Replacing residues in a minibinder against a Pseudonocardia universal stress protein

The target is a nucleotide-binding universal stress protein of the UspA family from Pseudonocardia, or possibly one domain of it: MSDPTLVVGHGQDPSSDHALHAAVDLAQRLGGRLHVVHVIDLHDYPINIDAPDWEQRGAEAVAAERRHVEGMLIDAPVPWTYEARHGDPAKVLCTAAEEHDALLIVVGSRGEGLRRALGRLMDPSISHGVIQRQHRPVLVVPAHE

The starting design is a 63-residue minibinder: MVTLKLYFDEERKQFIIRLKMRGYPEQIFIFAPSQREEAEEMYKRLFEIAVQYELEDYLAENQ

The site centers on the target strand running from Val138 to Val141, which pairs with the binder's third strand through backbone hydrogen bonds from binder Ile28 and Ile30. Nearby, a target helix presents Asp25, Leu26, Arg29 and Leu30, and a target loop presents His135, Arg136 and Pro137.

All structures and changes in binding described here come from computation, not from experiment. Each mutant is built on, and compared with, the best design so far, called the incumbent. Replacements are always in the binder.

1. Phe29Leu with Gln52Met sharply decreases predicted affinity. In the incumbent, binder Phe29 extends from the third strand onto target Leu26 and Leu139, while Gln52, in the binder's helix, only grazes target Arg29. The mutant has no reliable bound structure. A smaller leucine may underfill the hydrophobic patch, though the two replacements cannot be judged separately.

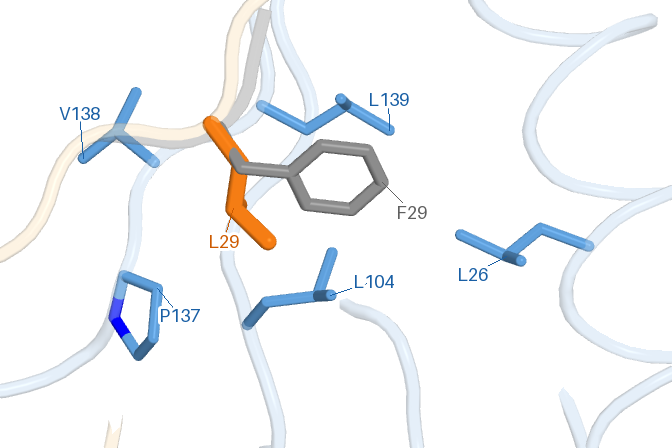
Phe29Leu beside target Leu26, Leu104 and Leu139, with the old side chain in gray, the new one in orange and target residues in blue. These views use one predicted model apiece and draw its polar contacts as dashes; the text counts only contacts that most of the models share.

2. Arg12Glu leaves predicted affinity about the same. Binder Arg12, in a loop, forms a salt bridge with target Glu112 but also lies near the like charge of target Arg115. Glutamate makes no persistent contact, and elsewhere binder Phe29 picks up target Leu104. The lost attraction and the relieved repulsion may roughly cancel. The starting design remains the incumbent.

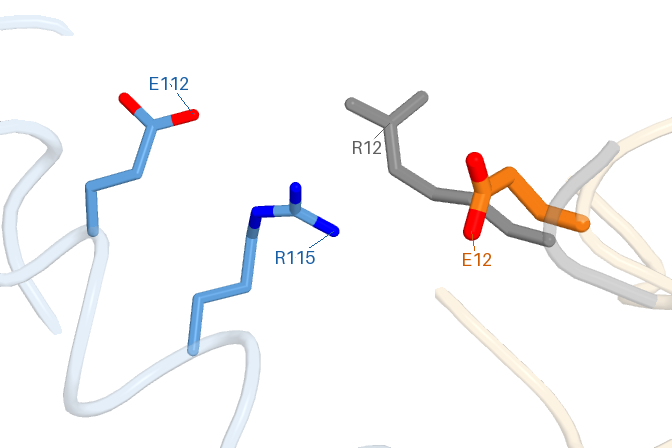
Arg12Glu with target Glu112 and Arg115.

3. With Met42Arg and Gln52Glu, predicted affinity decreases steeply. Binder Met42 rests against target Leu103 from the helix, and Gln52 is at the fringe near target Arg29. No trustworthy placement emerges for the mutant. Pressing a charge against leucine is a plausible cost, but this mutant, like the first, also removes Gln52, so the cause is unsettled.

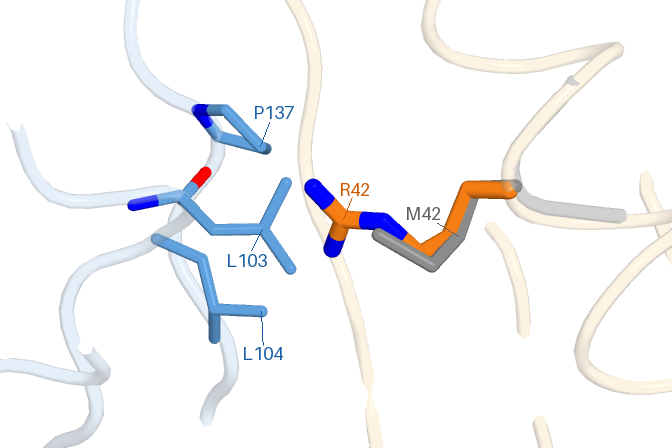
Met42Arg, overlaid on the incumbent's pose, with target Leu103, Leu104 and Pro137.

4. Gln27Leu and Gln35Met together give a large increase in predicted affinity. On the binder's third strand, Gln27 lies against target Leu139, and leucine reaches Val141 as well. In the following loop, binder Gln35 touches target His135 and hydrogen-bonds to its backbone. Methionine gives up that bond but lies along His135, Arg136 and Pro137. Both replacements trade a polar amide for broader nonpolar contact, and either or both may account for the gain. This mutant becomes the incumbent.

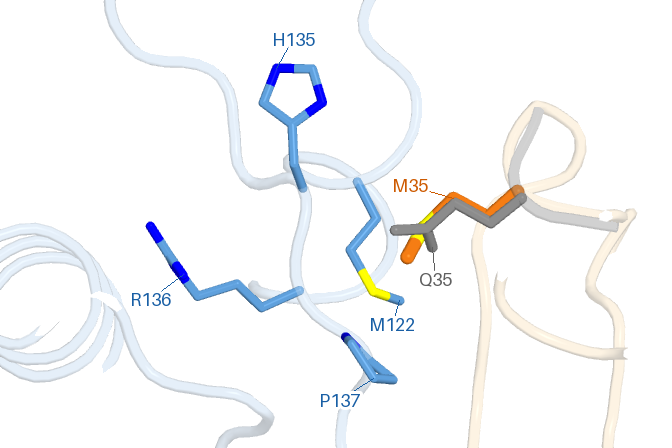
Gln35Met with target Met122, His135, Arg136 and Pro137.

5. Pro33Thr causes a large decrease in predicted affinity. Binder Pro33, a loop residue, has no lasting target contact in the incumbent, yet the mutant cannot be placed with confidence. Contacts do not explain this. Proline restricts the backbone, so it may hold the loop between the paired strand and Met35 in a useful shape.

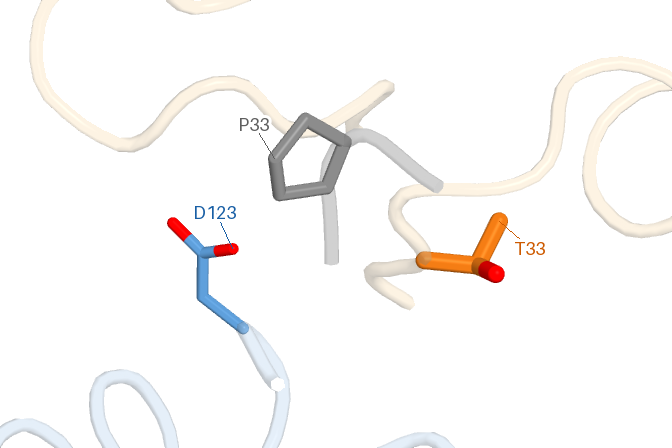
Pro33Thr, overlaid on the incumbent's pose, with target Asp123.

6. Predicted affinity decreases with Ser34His and Met35Ile. Binder Ser34 has no regular partner, and histidine there only brushes target Met122, Pro124 and Arg133. Next door, isoleucine retains just a faint touch on target His135, where methionine covers His135 through Pro137. The shorter, branched side chain probably cannot follow this loop as methionine does, although the histidine may contribute to the loss.

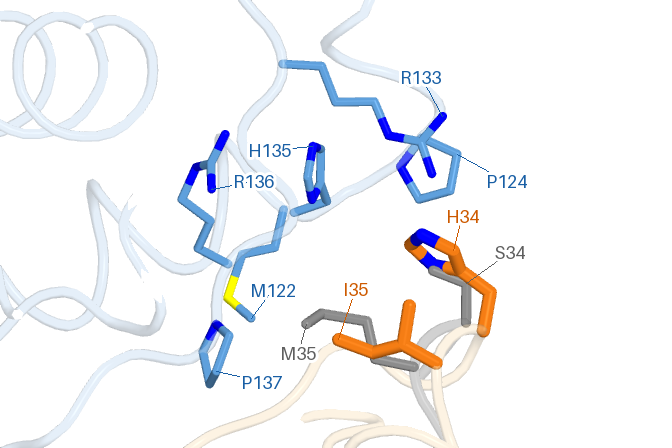
Met35Ile and Ser34His with target Met122, Pro124, Arg133 and His135 through Pro137.

7. Pro25Gln plus Met35Glu greatly decreases predicted affinity. Binder Pro25, in the loop before the third strand, contacts target Val141. Glutamine instead meets target Pro142 and Glu145 and hydrogen-bonds to the backbone of His144. Glutamate at binder position 35 keeps His135 and bonds to the backbone of target Arg136, but loses the packing on Arg136 and Pro137. Binder Phe29 also gains target Leu104. The new hydrogen bonds apparently do not repay the loss of proline's rigidity, methionine's packing, or both.

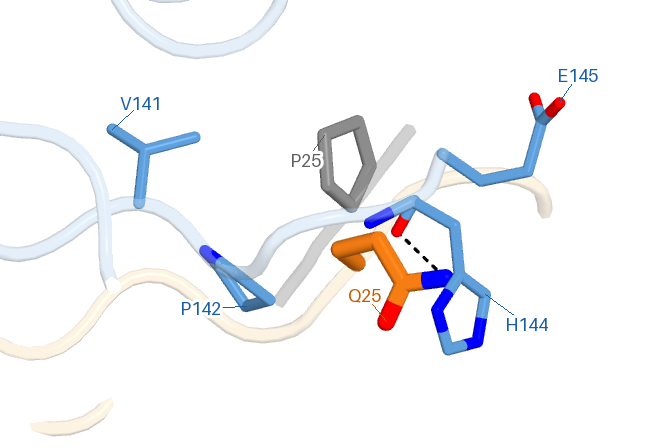
Pro25Gln with target Val141, Pro142, His144 and Glu145.

8. Glu26Leu increases predicted affinity. Binder Glu26, just before the third strand, skims target Val140, Val141 and Pro142. Leucine settles against Pro142 and Glu145, while binder Lys20 gains contact with target Glu145 and binder Phe29 with target Leu104. A nonpolar side chain suits the proline ring, and removing a negative charge near Glu145 may also help. The new incumbent carries Leu26, Leu27 and Met35.

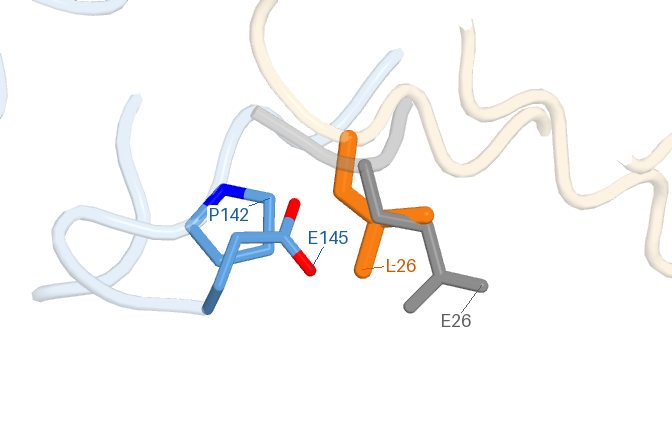
Glu26Leu with target Pro142 and Glu145.

9. Under Phe29Asp, predicted affinity decreases drastically. The incumbent's Phe29 sits among target Leu26, Leu104 and Leu139, and the mutant yields no dependable complex. Aspartate is much smaller than phenylalanine, and these leucines offer its charge nothing in exchange for the water it would shed.

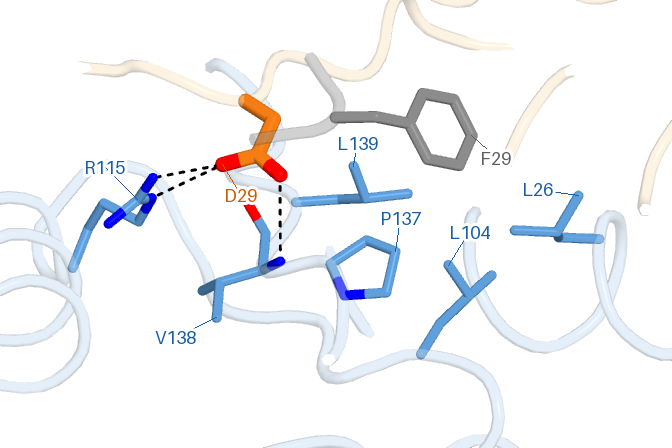
Phe29Asp with target Leu26, Leu104, Leu139 and neighboring residues.

10. Ala32Leu combined with Arg45Phe decreases predicted affinity. Binder Ala32, in the loop after the third strand, touches target Met122, and leucine adds His135. In the helix, binder Arg45 lightly meets target Leu30 and Leu103, whereas phenylalanine lies against Arg29 and Leu30. Meanwhile binder Tyr24 loses its packing on target Asp25. The added bulk may shift the binder, but the local contacts alone do not account for the decrease or show which replacement causes it.

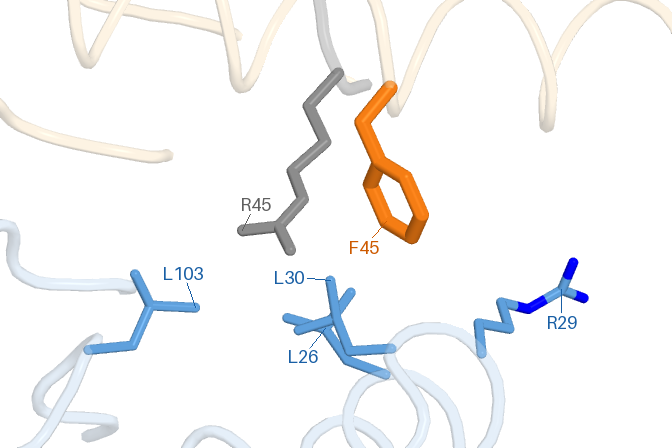
Arg45Phe with target Leu26, Arg29, Leu30 and Leu103.

11. Phe29His decreases predicted affinity by a wide margin. Where binder Phe29 nestles against target Leu26, Leu104 and Leu139, histidine leaves the binding mode uncertain. It keeps a flat ring, but a smaller and more polar one, which suggests that ring shape alone is not enough among these leucines.

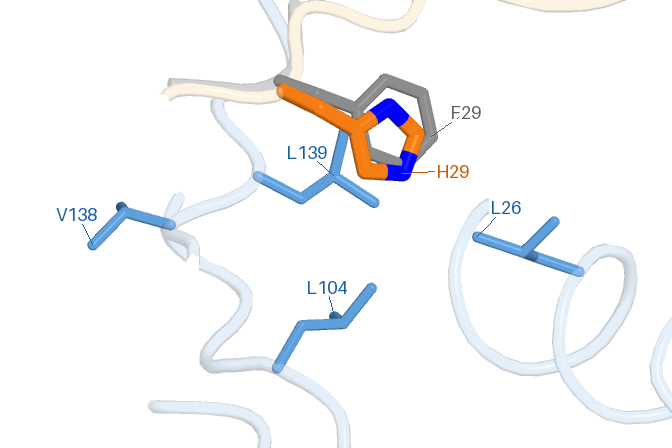
Phe29His with target Leu26, Leu104, Val138 and Leu139.

12. The pair Ile16Leu and Leu27Phe brings a decrease in predicted affinity. Binder Ile16, on the second strand, has no stable target contact, and leucine only just reaches target Arg115. Binder Leu27 lies on target Leu139, and phenylalanine extends to target Ala22 and Leu26 too. Wider contact does not pay here. The ring might crowd the space, or the binder's sheet might miss isoleucine, which favors strands.

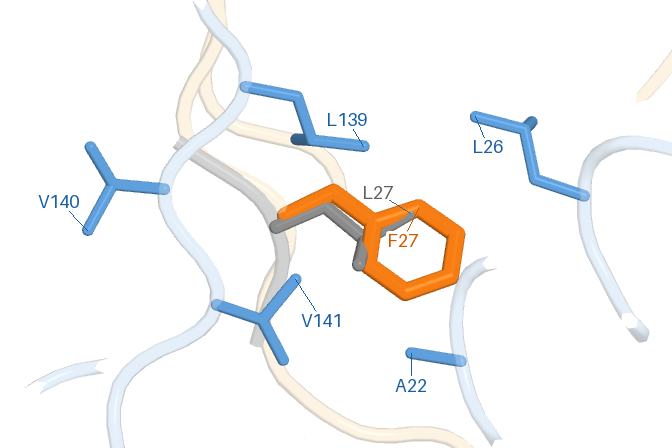
Leu27Phe with target Ala22, Leu26 and Leu139 through Val141.

13. Predicted affinity is essentially unchanged by Tyr24Phe. In the incumbent, the binder's loop residue Tyr24 leans on target Asp25 and hydrogen-bonds to target Arg29. Phenylalanine keeps the packing without the bond, and binder Lys20 loses contact with target Glu145. The hydroxyl seems to add little, perhaps because water competes for its partners. The incumbent keeps its tyrosine.

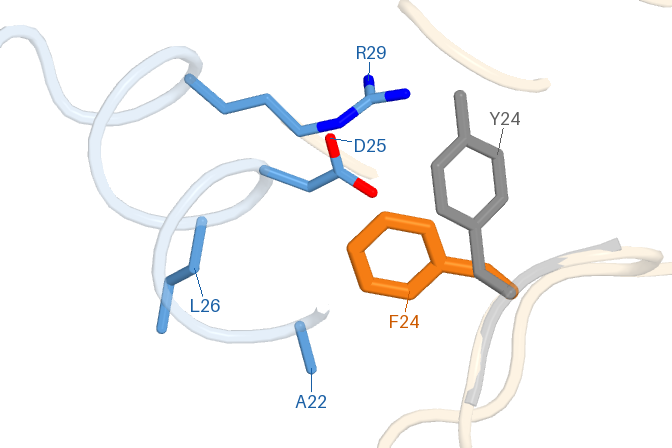
Tyr24Phe with target Ala22, Asp25, Leu26 and Arg29.

14. With Pro25Phe and Phe29Met, predicted affinity decreases. Binder Pro25 now rests on target His18 and Ala22, and phenylalanine adds His21 and Asp25. Methionine at binder position 29 keeps target Leu104 and Leu139 and reaches Pro137, but loses Leu26. Target Asp25 exchanges binder Tyr24 for packing and a hydrogen bond with binder Tyr53, and binder Gln52 bonds to target Arg29. These gains apparently fail to offset giving up the proline, the aromatic ring at 29, or both.

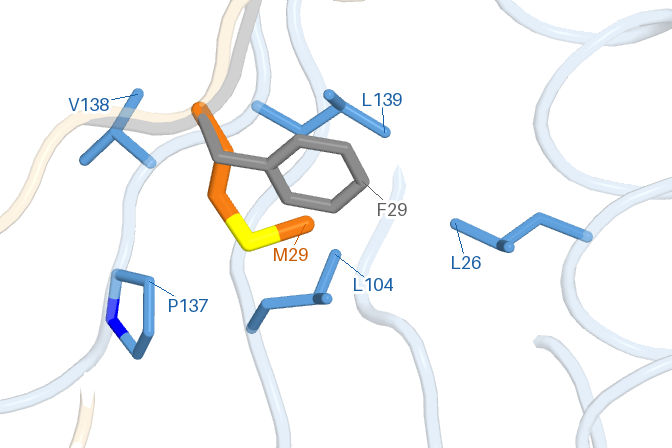
Phe29Met with target Leu26, Leu104 and Pro137 through Leu139.

15. Glu56Arg makes little difference to predicted affinity. Binder Glu56, in the helix, forms a salt bridge with target Arg29 in the starting design but scarcely touches it in the incumbent. Arginine finds no steady partner, and binder Lys20 loses its contact with target Glu145. Tolerance of a charge reversal suggests that this pairing contributes little. The replacement is not kept.

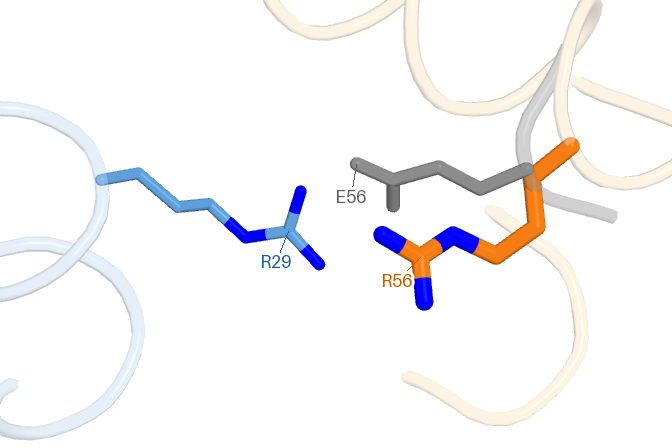
Glu56Arg with target Arg29.

16. Phe29Trp produces a steep decrease in predicted affinity. Tryptophan retains target Leu26 and Leu139 but loses Leu104, and binder Lys20 parts from target Glu145. The larger ring system probably fits the leucine patch poorly. Together with the smaller and more polar residues tried here, this points to a need for both the size and the nonpolar character of phenylalanine.

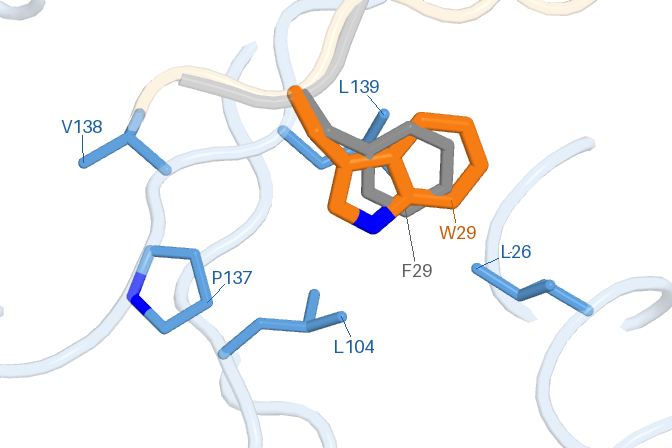
Phe29Trp with target Leu26, Leu104 and Pro137 through Leu139.

17. Ala32Tyr holds predicted affinity roughly level. Binder Ala32 contacts target Met122, whereas tyrosine lies against target Gly119 and hydrogen-bonds to its backbone. The contact between binder Lys20 and target Glu145 is lost. The position evidently has room for a large side chain, but the exchange brings no net benefit, and alanine stays.

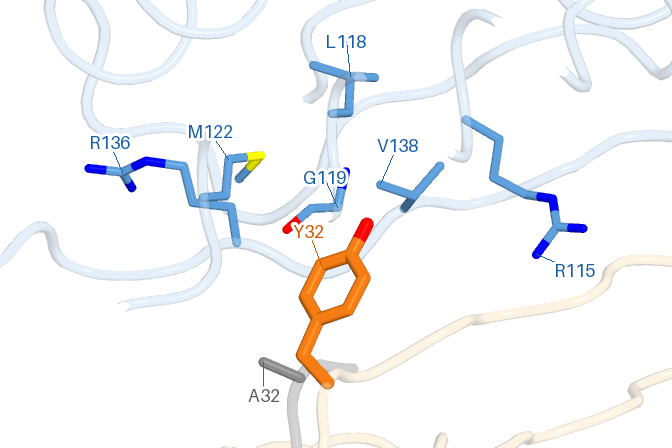
Ala32Tyr with target Arg115, Gly119, Met122 and nearby residues.

18. Leu27Asp together with Ile49Tyr decreases predicted affinity severely. Binder Leu27 covers target Leu139, and Ile49, in the binder's helix, lies against target Arg29. The mutant's position on the target cannot be modelled reliably. A charge beside Leu139 is likely to be costly, and tyrosine may be too bulky between the helices, but neither is tested alone.

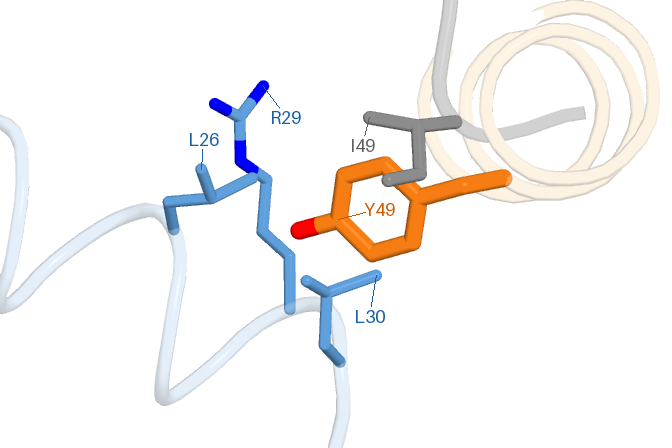
Ile49Tyr with target Leu26, Arg29 and Leu30.

19. Asp57Val increases predicted affinity. Neither aspartate nor valine at this position in the binder's helix makes a sustained target contact, although elsewhere binder Tyr24 gains a hydrogen bond to target Asp25. Any effect is presumably indirect, perhaps through the helix's conformation or the binder's lower negative charge, and the contacts do not settle it. This mutant becomes the incumbent.

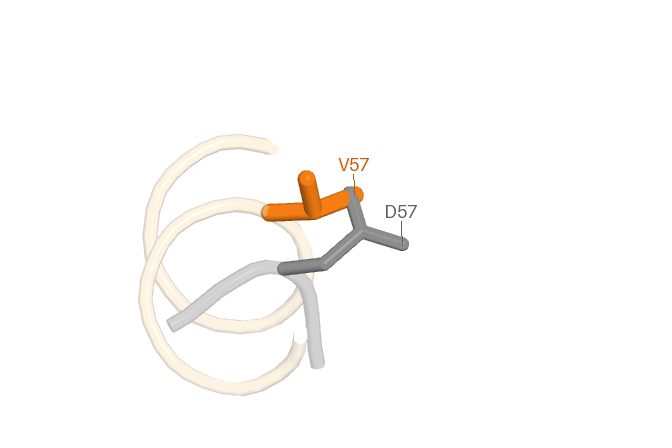
Asp57Val, with no target residue close enough to be drawn.

The best design overall carries Glu26Leu, Gln27Leu, Gln35Met and Asp57Val. Its predicted affinity is far higher than that of the starting design, and its interface is modelled with confidence.

Its sequence is: MVTLKLYFDEERKQFIIRLKMRGYPLLIFIFAPSMREEAEEMYKRLFEIAVQYELEVYLAENQ

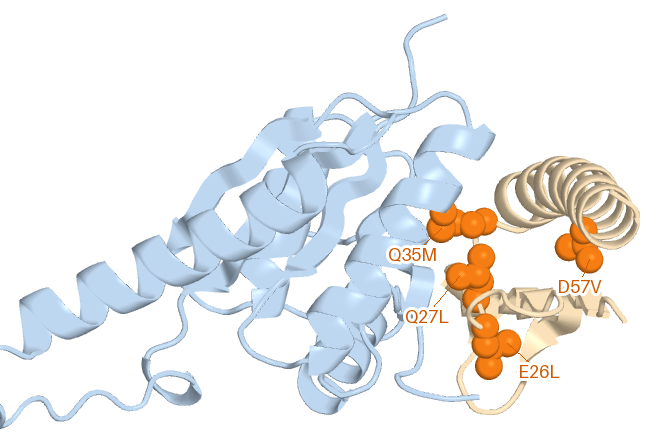
The final complex, with the target in pale blue, the binder in pale orange and side chains that differ from the start as orange spheres.

For this target, the predictions favor a binder strand paired with target Val138 and Val140 and surrounded by well-fitted nonpolar side chains. Binder position 29 is the most clearly demanding, with phenylalanine preferred against target Leu26, Leu104 and Leu139. Leucine at binder position 26 suits target Pro142. Leucine at 27, over target Leu139, and methionine at 35, along target His135 through Pro137, are favored as a pair. Binder Met42 and Ile49 provide further packing and are reasonable to retain, though each is replaced only in a double mutant.

The predictions also favor keeping binder Pro33 and, less certainly, Pro25, and they prefer valine to aspartate at 57 for reasons that remain unclear. They give little weight to the charges at binder positions 12 and 56 or to the hydroxyl of Tyr24. What they argue against is placing charged or polar groups on the target's leucines, and adding bulk or hydrogen bonds at the expense of packing that already fits.